Mutating a nanobody against a DjlA N-terminal domain protein

The starting design is a 114-residue nanobody that sits across two mostly helical stretches of its target, a co-chaperone DjlA N-terminal domain-containing protein from Chromatiaceae. Every structure and outcome here is a computed view of the interface, and none is a lab measurement.

Target sequence: MSTLELTPYPDNSAEALLRVITLFIVSDGEVADGEVEILDDLGVFETLGVDHNRFAEVFDAYCDDLIAHAGTSRYVGLNDLEWIDAVLAPVTEVSRRRMLARVLLLVARADGHFADSELAIYRRILERWEIDLDSLAEAD

Starting nanobody: QVQLQESGGGLVQAGGSLRLSCAASGSITRHSIMGWYRQAPGKQREFVAISGRTVTKYAGSVKGRFTISRDNAKNTVYLQMNSLEPEDTAVYYCNVASIFDIYWGQGTQVTVSA

Computed backbone of the complex, before any changes:
Amino acid sequence: MSTLELTPYPDNSAEALLRVITLFIVSDGEVADGEVEILDDLGVFETLGVDHNRFAEVFDAYCDDLIAHAGTSRYVGLNDLEWIDAVLAPVTEVSRRRMLARVLLLVARADGHFADSELAIYRRILERWEIDLDSLAEAD
Amino acid sequence: QVQLQESGGGLVQAGGSLRLSCAASGSITRHSIMGWYRQAPGKQREFVAISGRTVTKYAGSVKGRFTISRDNAKNTVYLQMNSLEPEDTAVYYCNVASIFDIYWGQGTQVTVSA
């Protein structure tokens, strides 16, 4: 059933975008300090007009929502497309979608390879948002 | 628009050293991550190293032998490559990435002879 217990955020809000980032980061069950440092180095928080405390609040709310959805599990299965799509739904502007796709690509784990769970989620994001990966990986 | 100019590639014997440079022109911010990737013939482009304001990361195959550094005043990133091996032979590409844009250089050839 699509009656999901997601915290309501306005469409295209900083919080909606931060939650997509959180979905991606938490997908393999671990959050490395390097990932948050990459977000800070890219100026994501400054660009969205939020601070680290707001990100922590979004992160905590997402984890609470996920526990309510999945029971005792703290991770989303690779084929829980309803959950993934619900997290993606508030991000509707093409420019914000493309920005997030770049951010996630740059946050990817250290050797330039996605973890399996991150890759699956990333592919769903590109599919749902109709983004061509090659258009992101090269400058115009 | 950002344009990237790479230099420092060439031919070197195994065990030798090279220093690559990449100068970025145009609008580049403190929130840009600069880095190096490489592509050997018949292989996919692979990550080598990145440098942000606080983050520095290396591929496992080059850690301890390569050092990335950055001169923000010159908008230039360097890759010091020591203890070079024939397996390091590749075209090395400079990359500058931000949340708004990703730019690539044209590449510089590094050839390590046995």

Numbering is sequential along each chain, with no antibody scheme. In CDR1, His31 hydrogen bonds to target Glu46 and the backbone of Asp41 and Gly43, while Ile33 rests on target Leu42. In CDR2, Arg53 forms salt bridges with target Asp40 and Asp41, and nanobody residues 53 to 55 all make backbone hydrogen bonds to that Asp41. In CDR3, Ala97 meets target Leu106, and Ile99 lies against target Leu42, Thr47, Met99 and Val103.

First up is H31I with A97I. The predicted call is much weaker binding than the starting design. The mutant cannot be placed reliably, so its contacts are unknown. Isoleucine cannot make the side-chain hydrogen bonds of His31, and extra bulk at 97 may crowd target Leu106.

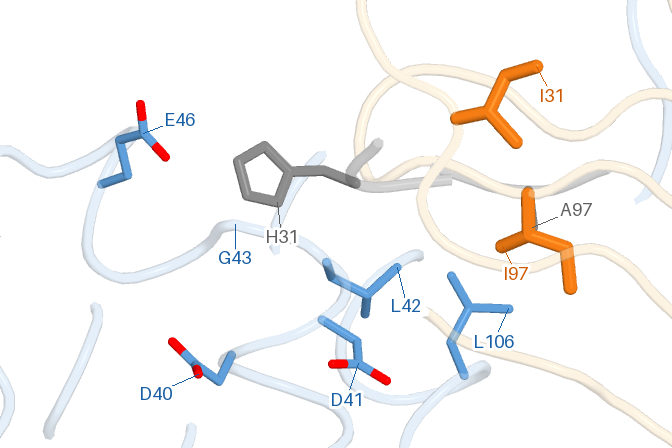
H31I and A97I are overlaid on the earlier pose near target Asp41, Glu46 and Leu106, with old side chains gray, new ones orange and target residues blue. These views use one predicted model apiece and draw its polar contacts as dashes; only those that persist from model to model count as bonds in the text.

With the starting design still the baseline, I33V plus T54V sharply lowers predicted affinity. Again there is no trustworthy pose. Valine shortens the side chain facing target Leu42, and at 54 it removes a hydroxyl that bonds to target Asp41. Either loss could matter.

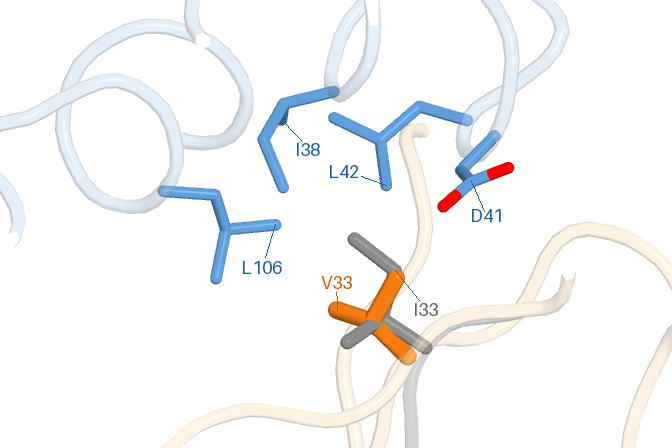
I33V is shown beside target Ile38, Leu42 and Leu106.

The predicted interface for I33L with F100Y is better than that of the starting design. Leu33 keeps target Leu42 and also reaches Ile38, while Tyr100 makes the same backbone hydrogen bond to target Arg102 as phenylalanine. Fuller hydrophobic packing at 33 is a plausible reason, though the two mutations are not tested apart. Both carry forward in the best design so far.

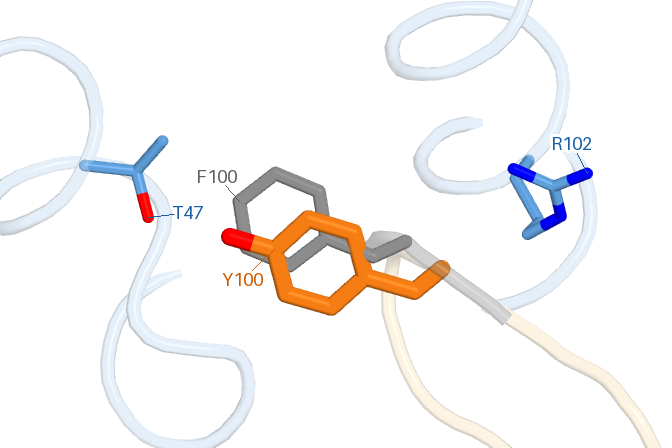
F100Y is shown with target Thr47 and Arg102.

When H31V and A97L are introduced, the modelled complex is far weaker, with no dependable placement. Like the first mutant, this one trades a hydrogen-bonding histidine for a hydrocarbon while enlarging residue 97, so the two explanations remain tangled.

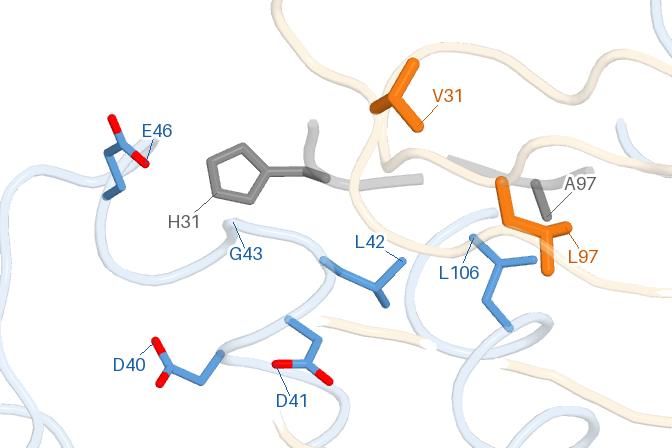
H31V and A97L appear near target Asp41, Glu46 and Leu106.

Next comes V55Y with K57Y, and the predicted call is reduced binding. Tyr55 keeps valine's contacts with target Glu37, Ile38 and Asp41 and adds Gly34. Tyr57 lies against target Ala110 and Asp111 but gives up lysine's hydrogen bond to the backbone of target Asp33. Losing a positive charge beside such an acidic surface may outweigh the added packing.

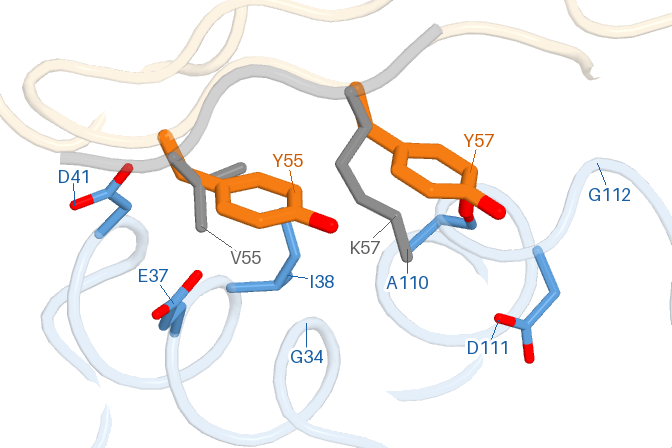
V55Y and K57Y are drawn with target Gly34, Glu37, Ala110 and Asp111.

Against the best design so far, R53P plus A97V lowers predicted affinity. Arg53 has a salt bridge and a hydrogen bond to target Asp40, plus a backbone bond to Asp41. Proline, which has no backbone NH to donate, simply leans on target Asp41. Val97 touches target Leu106 as alanine does, so its extra bulk gains no new partner.

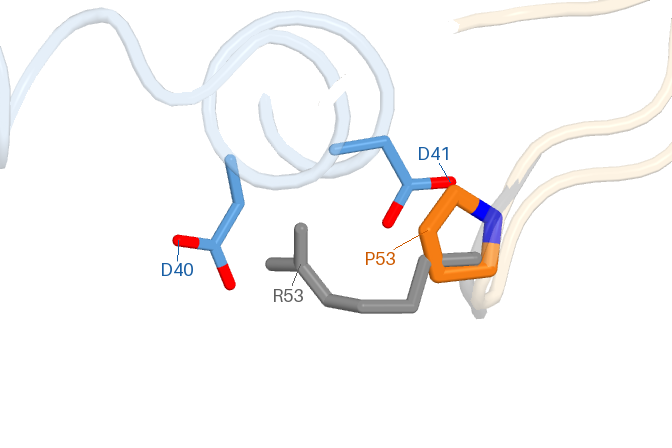
R53P is shown next to target Asp40 and Asp41.

The computed interface for T54K with I99H is far worse than that of the best design so far. Lys54 swaps threonine's side-chain bond to target Asp41 for a salt bridge with Asp40. His99 keeps isoleucine's packing partners and bonds to target Thr47, but loses the backbone bond to target Arg102. The new polar contacts seem poor substitutes, and histidine may be ill suited to greasy target Met99 and Val103.

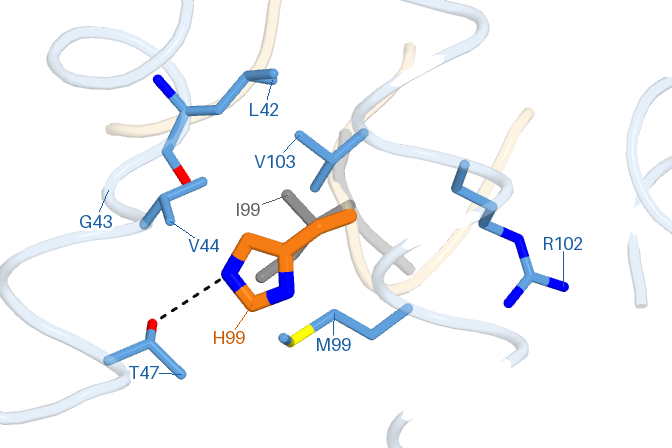
I99H appears among target Thr47, Met99, Arg102 and Val103.

When R53N and A97G go in, the complex is predicted to be tighter. Asn53 drops arginine's links to target Asp40 but, unlike proline, retains the backbone bond to Asp41. Gly97 only grazes target Leu42 and Leu106, and nanobody His31 loses its bond to target Gly43. These losses do not explain the gain, although removing a side chain at 97 might relieve crowding. Both mutations join the best design so far.

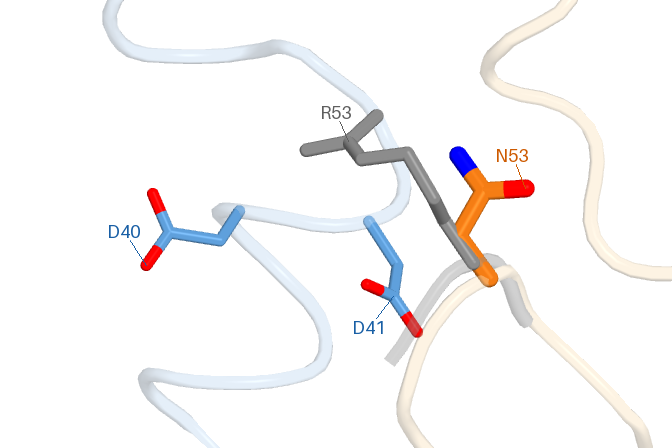
R53N is drawn beside target Asp40 and Asp41.

For T29P with D101G, the predicted call is essentially unchanged binding. Residue 29 has no lasting target contact in either form. Gly101 gives up aspartate's contact with target Ala139, and nanobody Tyr100 loses its backbone bond to target Arg102, suggesting some tolerance at this edge. The pair is not kept.

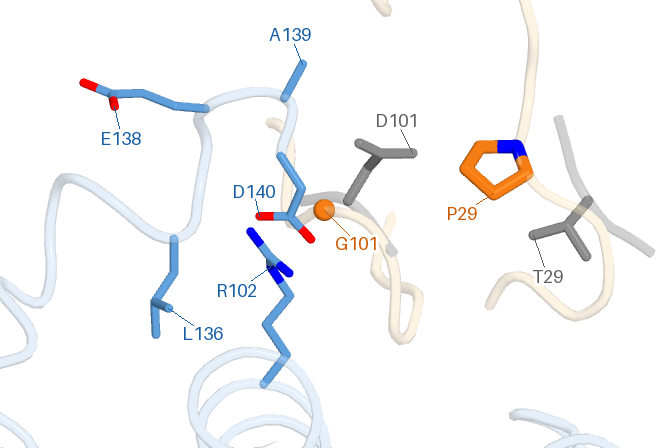
D101G and T29P are shown with target Arg102, Leu136 and Ala139.

Taking the best design so far as the baseline, L33T plus G52S lowers expected affinity. Thr33 holds target Leu42 but no longer reaches Ile38. Ser52 adds a hydrogen bond to target Asp41, which glycine hardly touches, while nanobody Ile50 loses target Ala110. The extra polar contact apparently fails to repay the lost hydrophobic packing.

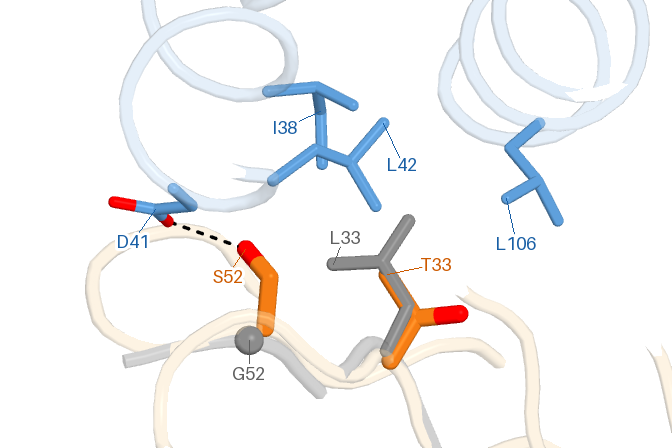
L33T and G52S appear beside target Ile38, Asp41 and Leu42.

The modelled interface for V55K with G97W is much worse than that of the best design so far. No reliable pose emerges. Val55 fits against target Glu37, Ile38 and Asp41, and lysine might spoil that fit despite its complementary charge. Tryptophan at 97 may simply have no room.

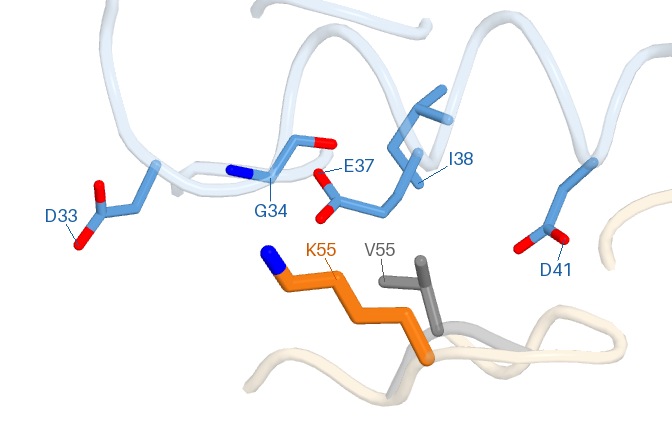
V55K is shown near target Glu37, Ile38 and Asp41.

When L33I and G52W are introduced, the predicted complex is weaker. Ile33 keeps target Leu42 but trades Ile38 for Leu106 and Ala110. Trp52 spreads over target Ile38, Asp41 and Ala110 and hydrogen bonds to the aspartate. Other hydrogen bonds appear too, but framework Tyr37 and Phe47 lose target Arg109 and Gly112 respectively, so the large ring may be shifting the whole nanobody.

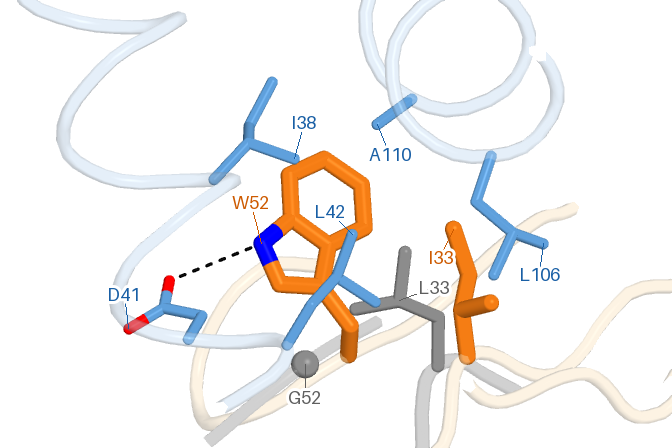
L33I and G52W are drawn with target Ile38, Asp41, Leu42 and Ala110.

On to G97S with I99T, where the prediction is reduced binding. Ser97 makes firmer contact with target Leu106 than glycine does. Thr99 keeps target Met99 and Val103 but loses Thr47 and the backbone bond to Arg102, and nanobody Tyr37 and Ile102 lose their contacts with target arginines. A smaller, more polar residue at 99 probably covers this patch less well.

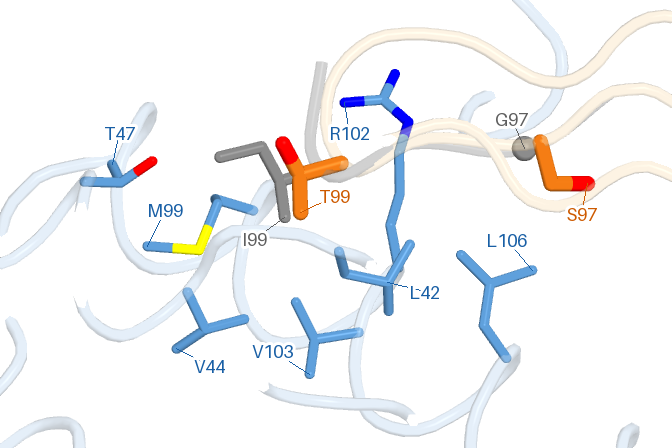
I99T and G97S appear with target Thr47, Met99, Val103 and Leu106.

Relative to the best design so far, S32A plus I50V keeps predicted affinity at about baseline. Residue 32 only brushes target Asp41 either way, and valine preserves isoleucine's contact with target Ala110. These conservative mutations are not carried forward.

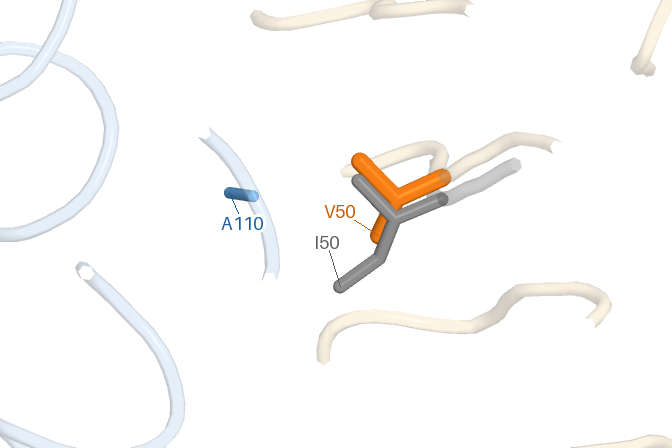
I50V is shown beside target Ala110.

The predicted interface for Y100D with I102W is worse than that of the best design so far. Trp102 extends isoleucine's contact with target Arg102 to Leu105, Leu106 and Ala137. However, Asp100 loses the backbone bond to target Arg102, and nanobody Asp101 comes off target Ala139. Added negative charge near the target's acidic tail could contribute.

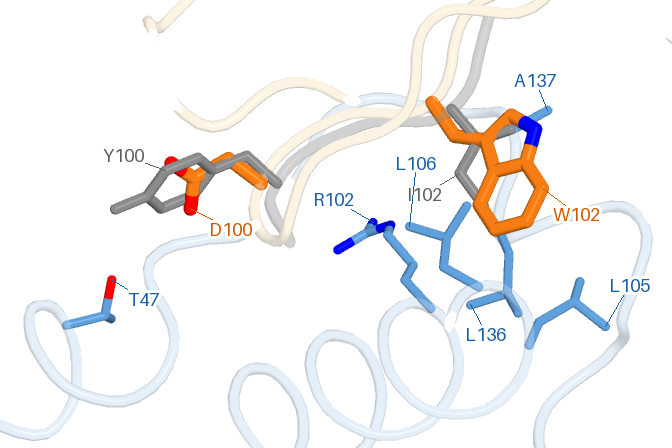
I102W and Y100D are drawn near target Arg102, Leu105, Leu106 and Ala137.

With L33Y and Y100D in place, the modelled complex is far weaker. Tyr33 keeps leucine's partners and adds target Asp41 and Ala110, and this time Asp100 retains its backbone bond to target Arg102. The contacts alone do not explain the drop. An oversized ring at 33 and the charge at 100 are both candidates.

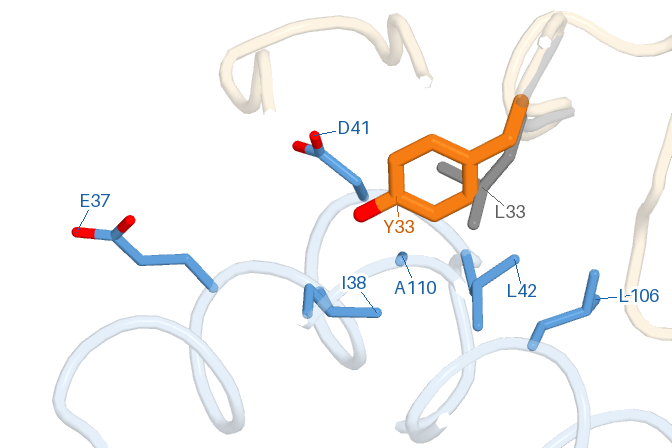
L33Y appears among target Ile38, Asp41, Leu42 and Ala110.

Now take S32L with G52Y. The predicted call is greatly reduced binding, and the mutant has no credible placement. Both original residues are small and only skim target Asp41, so larger ones may obstruct the hydrogen bonds around it.

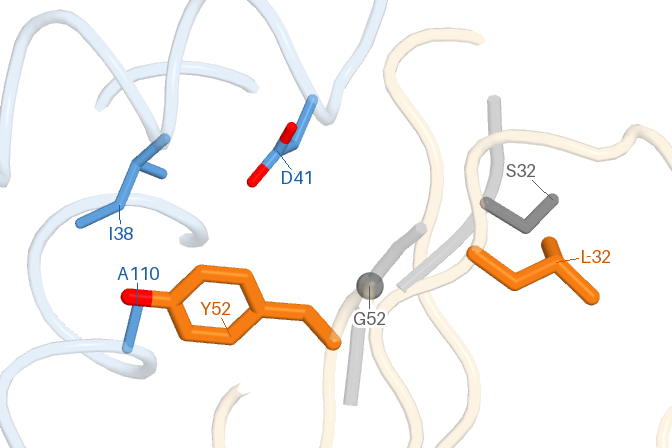
G52Y and S32L are shown with target Ile38, Asp41 and Ala110.

Compared with the best design so far, I50S plus Y100R lowers computed affinity. Ser50 largely loses the contact with target Ala110 that isoleucine and valine both provide. Arg100 loses the backbone bond to target Arg102 and makes no salt bridge with nearby target Asp140. Either change could account for the result.

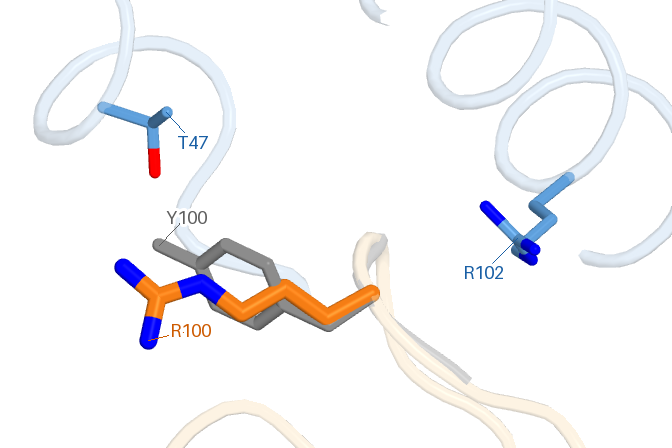
Y100R is drawn with target Thr47 and Arg102.

The best design overall carries I33L, R53N, A97G and F100Y. It is predicted to bind far better than the start, and its modelled interface is moderately confident.

Final nanobody: QVQLQESGGGLVQAGGSLRLSCAASGSITRHSLMGWYRQAPGKQREFVAISGNTVTKYAGSVKGRFTISRDNAKNTVYLQMNSLEPEDTAVYYCNVGSIYDIYWGQGTQVTVSA

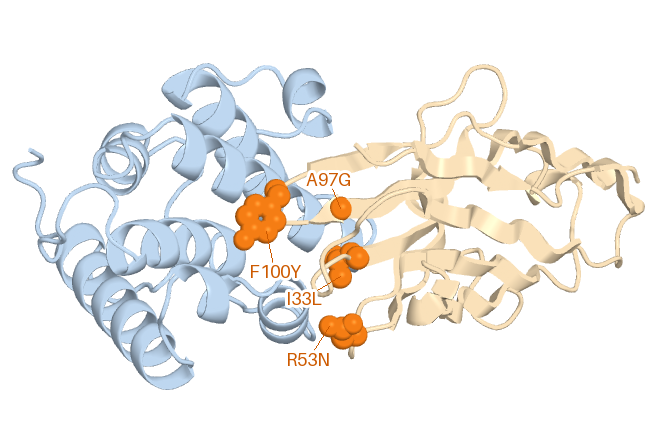
The whole final complex has the target in pale blue and the nanobody in pale orange, with the side chains changed by I33L, R53N, A97G and F100Y as orange spheres.

So what does this target want? The predictions favor a binder that surrounds target Asp41 with hydrogen bonds, here from His31, the Thr54 hydroxyl and the backbone of residues 53 to 55. A salt bridge from 53 appears dispensable. Around that polar centre they favor medium aliphatic side chains: Leu33 on target Ile38 and Leu42, Val55 on target Glu37 and Ile38, isoleucine or valine at 50 on target Ala110, and Ile99 on target Met99 and Val103. They also favor glycine at binder positions 52 and 97, lysine at 57 and an uncharged aromatic at 100.

Since every mutant changes two residues, each preference is an inference. With that caveat, the predictions argue against bulk at binder positions 52 and 97, proline at 53, hydrocarbon side chains at 31 and 54, polar ones at 33, 50 and 99, and either charge at 100. Extra contacts alone are a poor guide, since several large aromatics touch more of the target in mutants that are predicted to bind worse.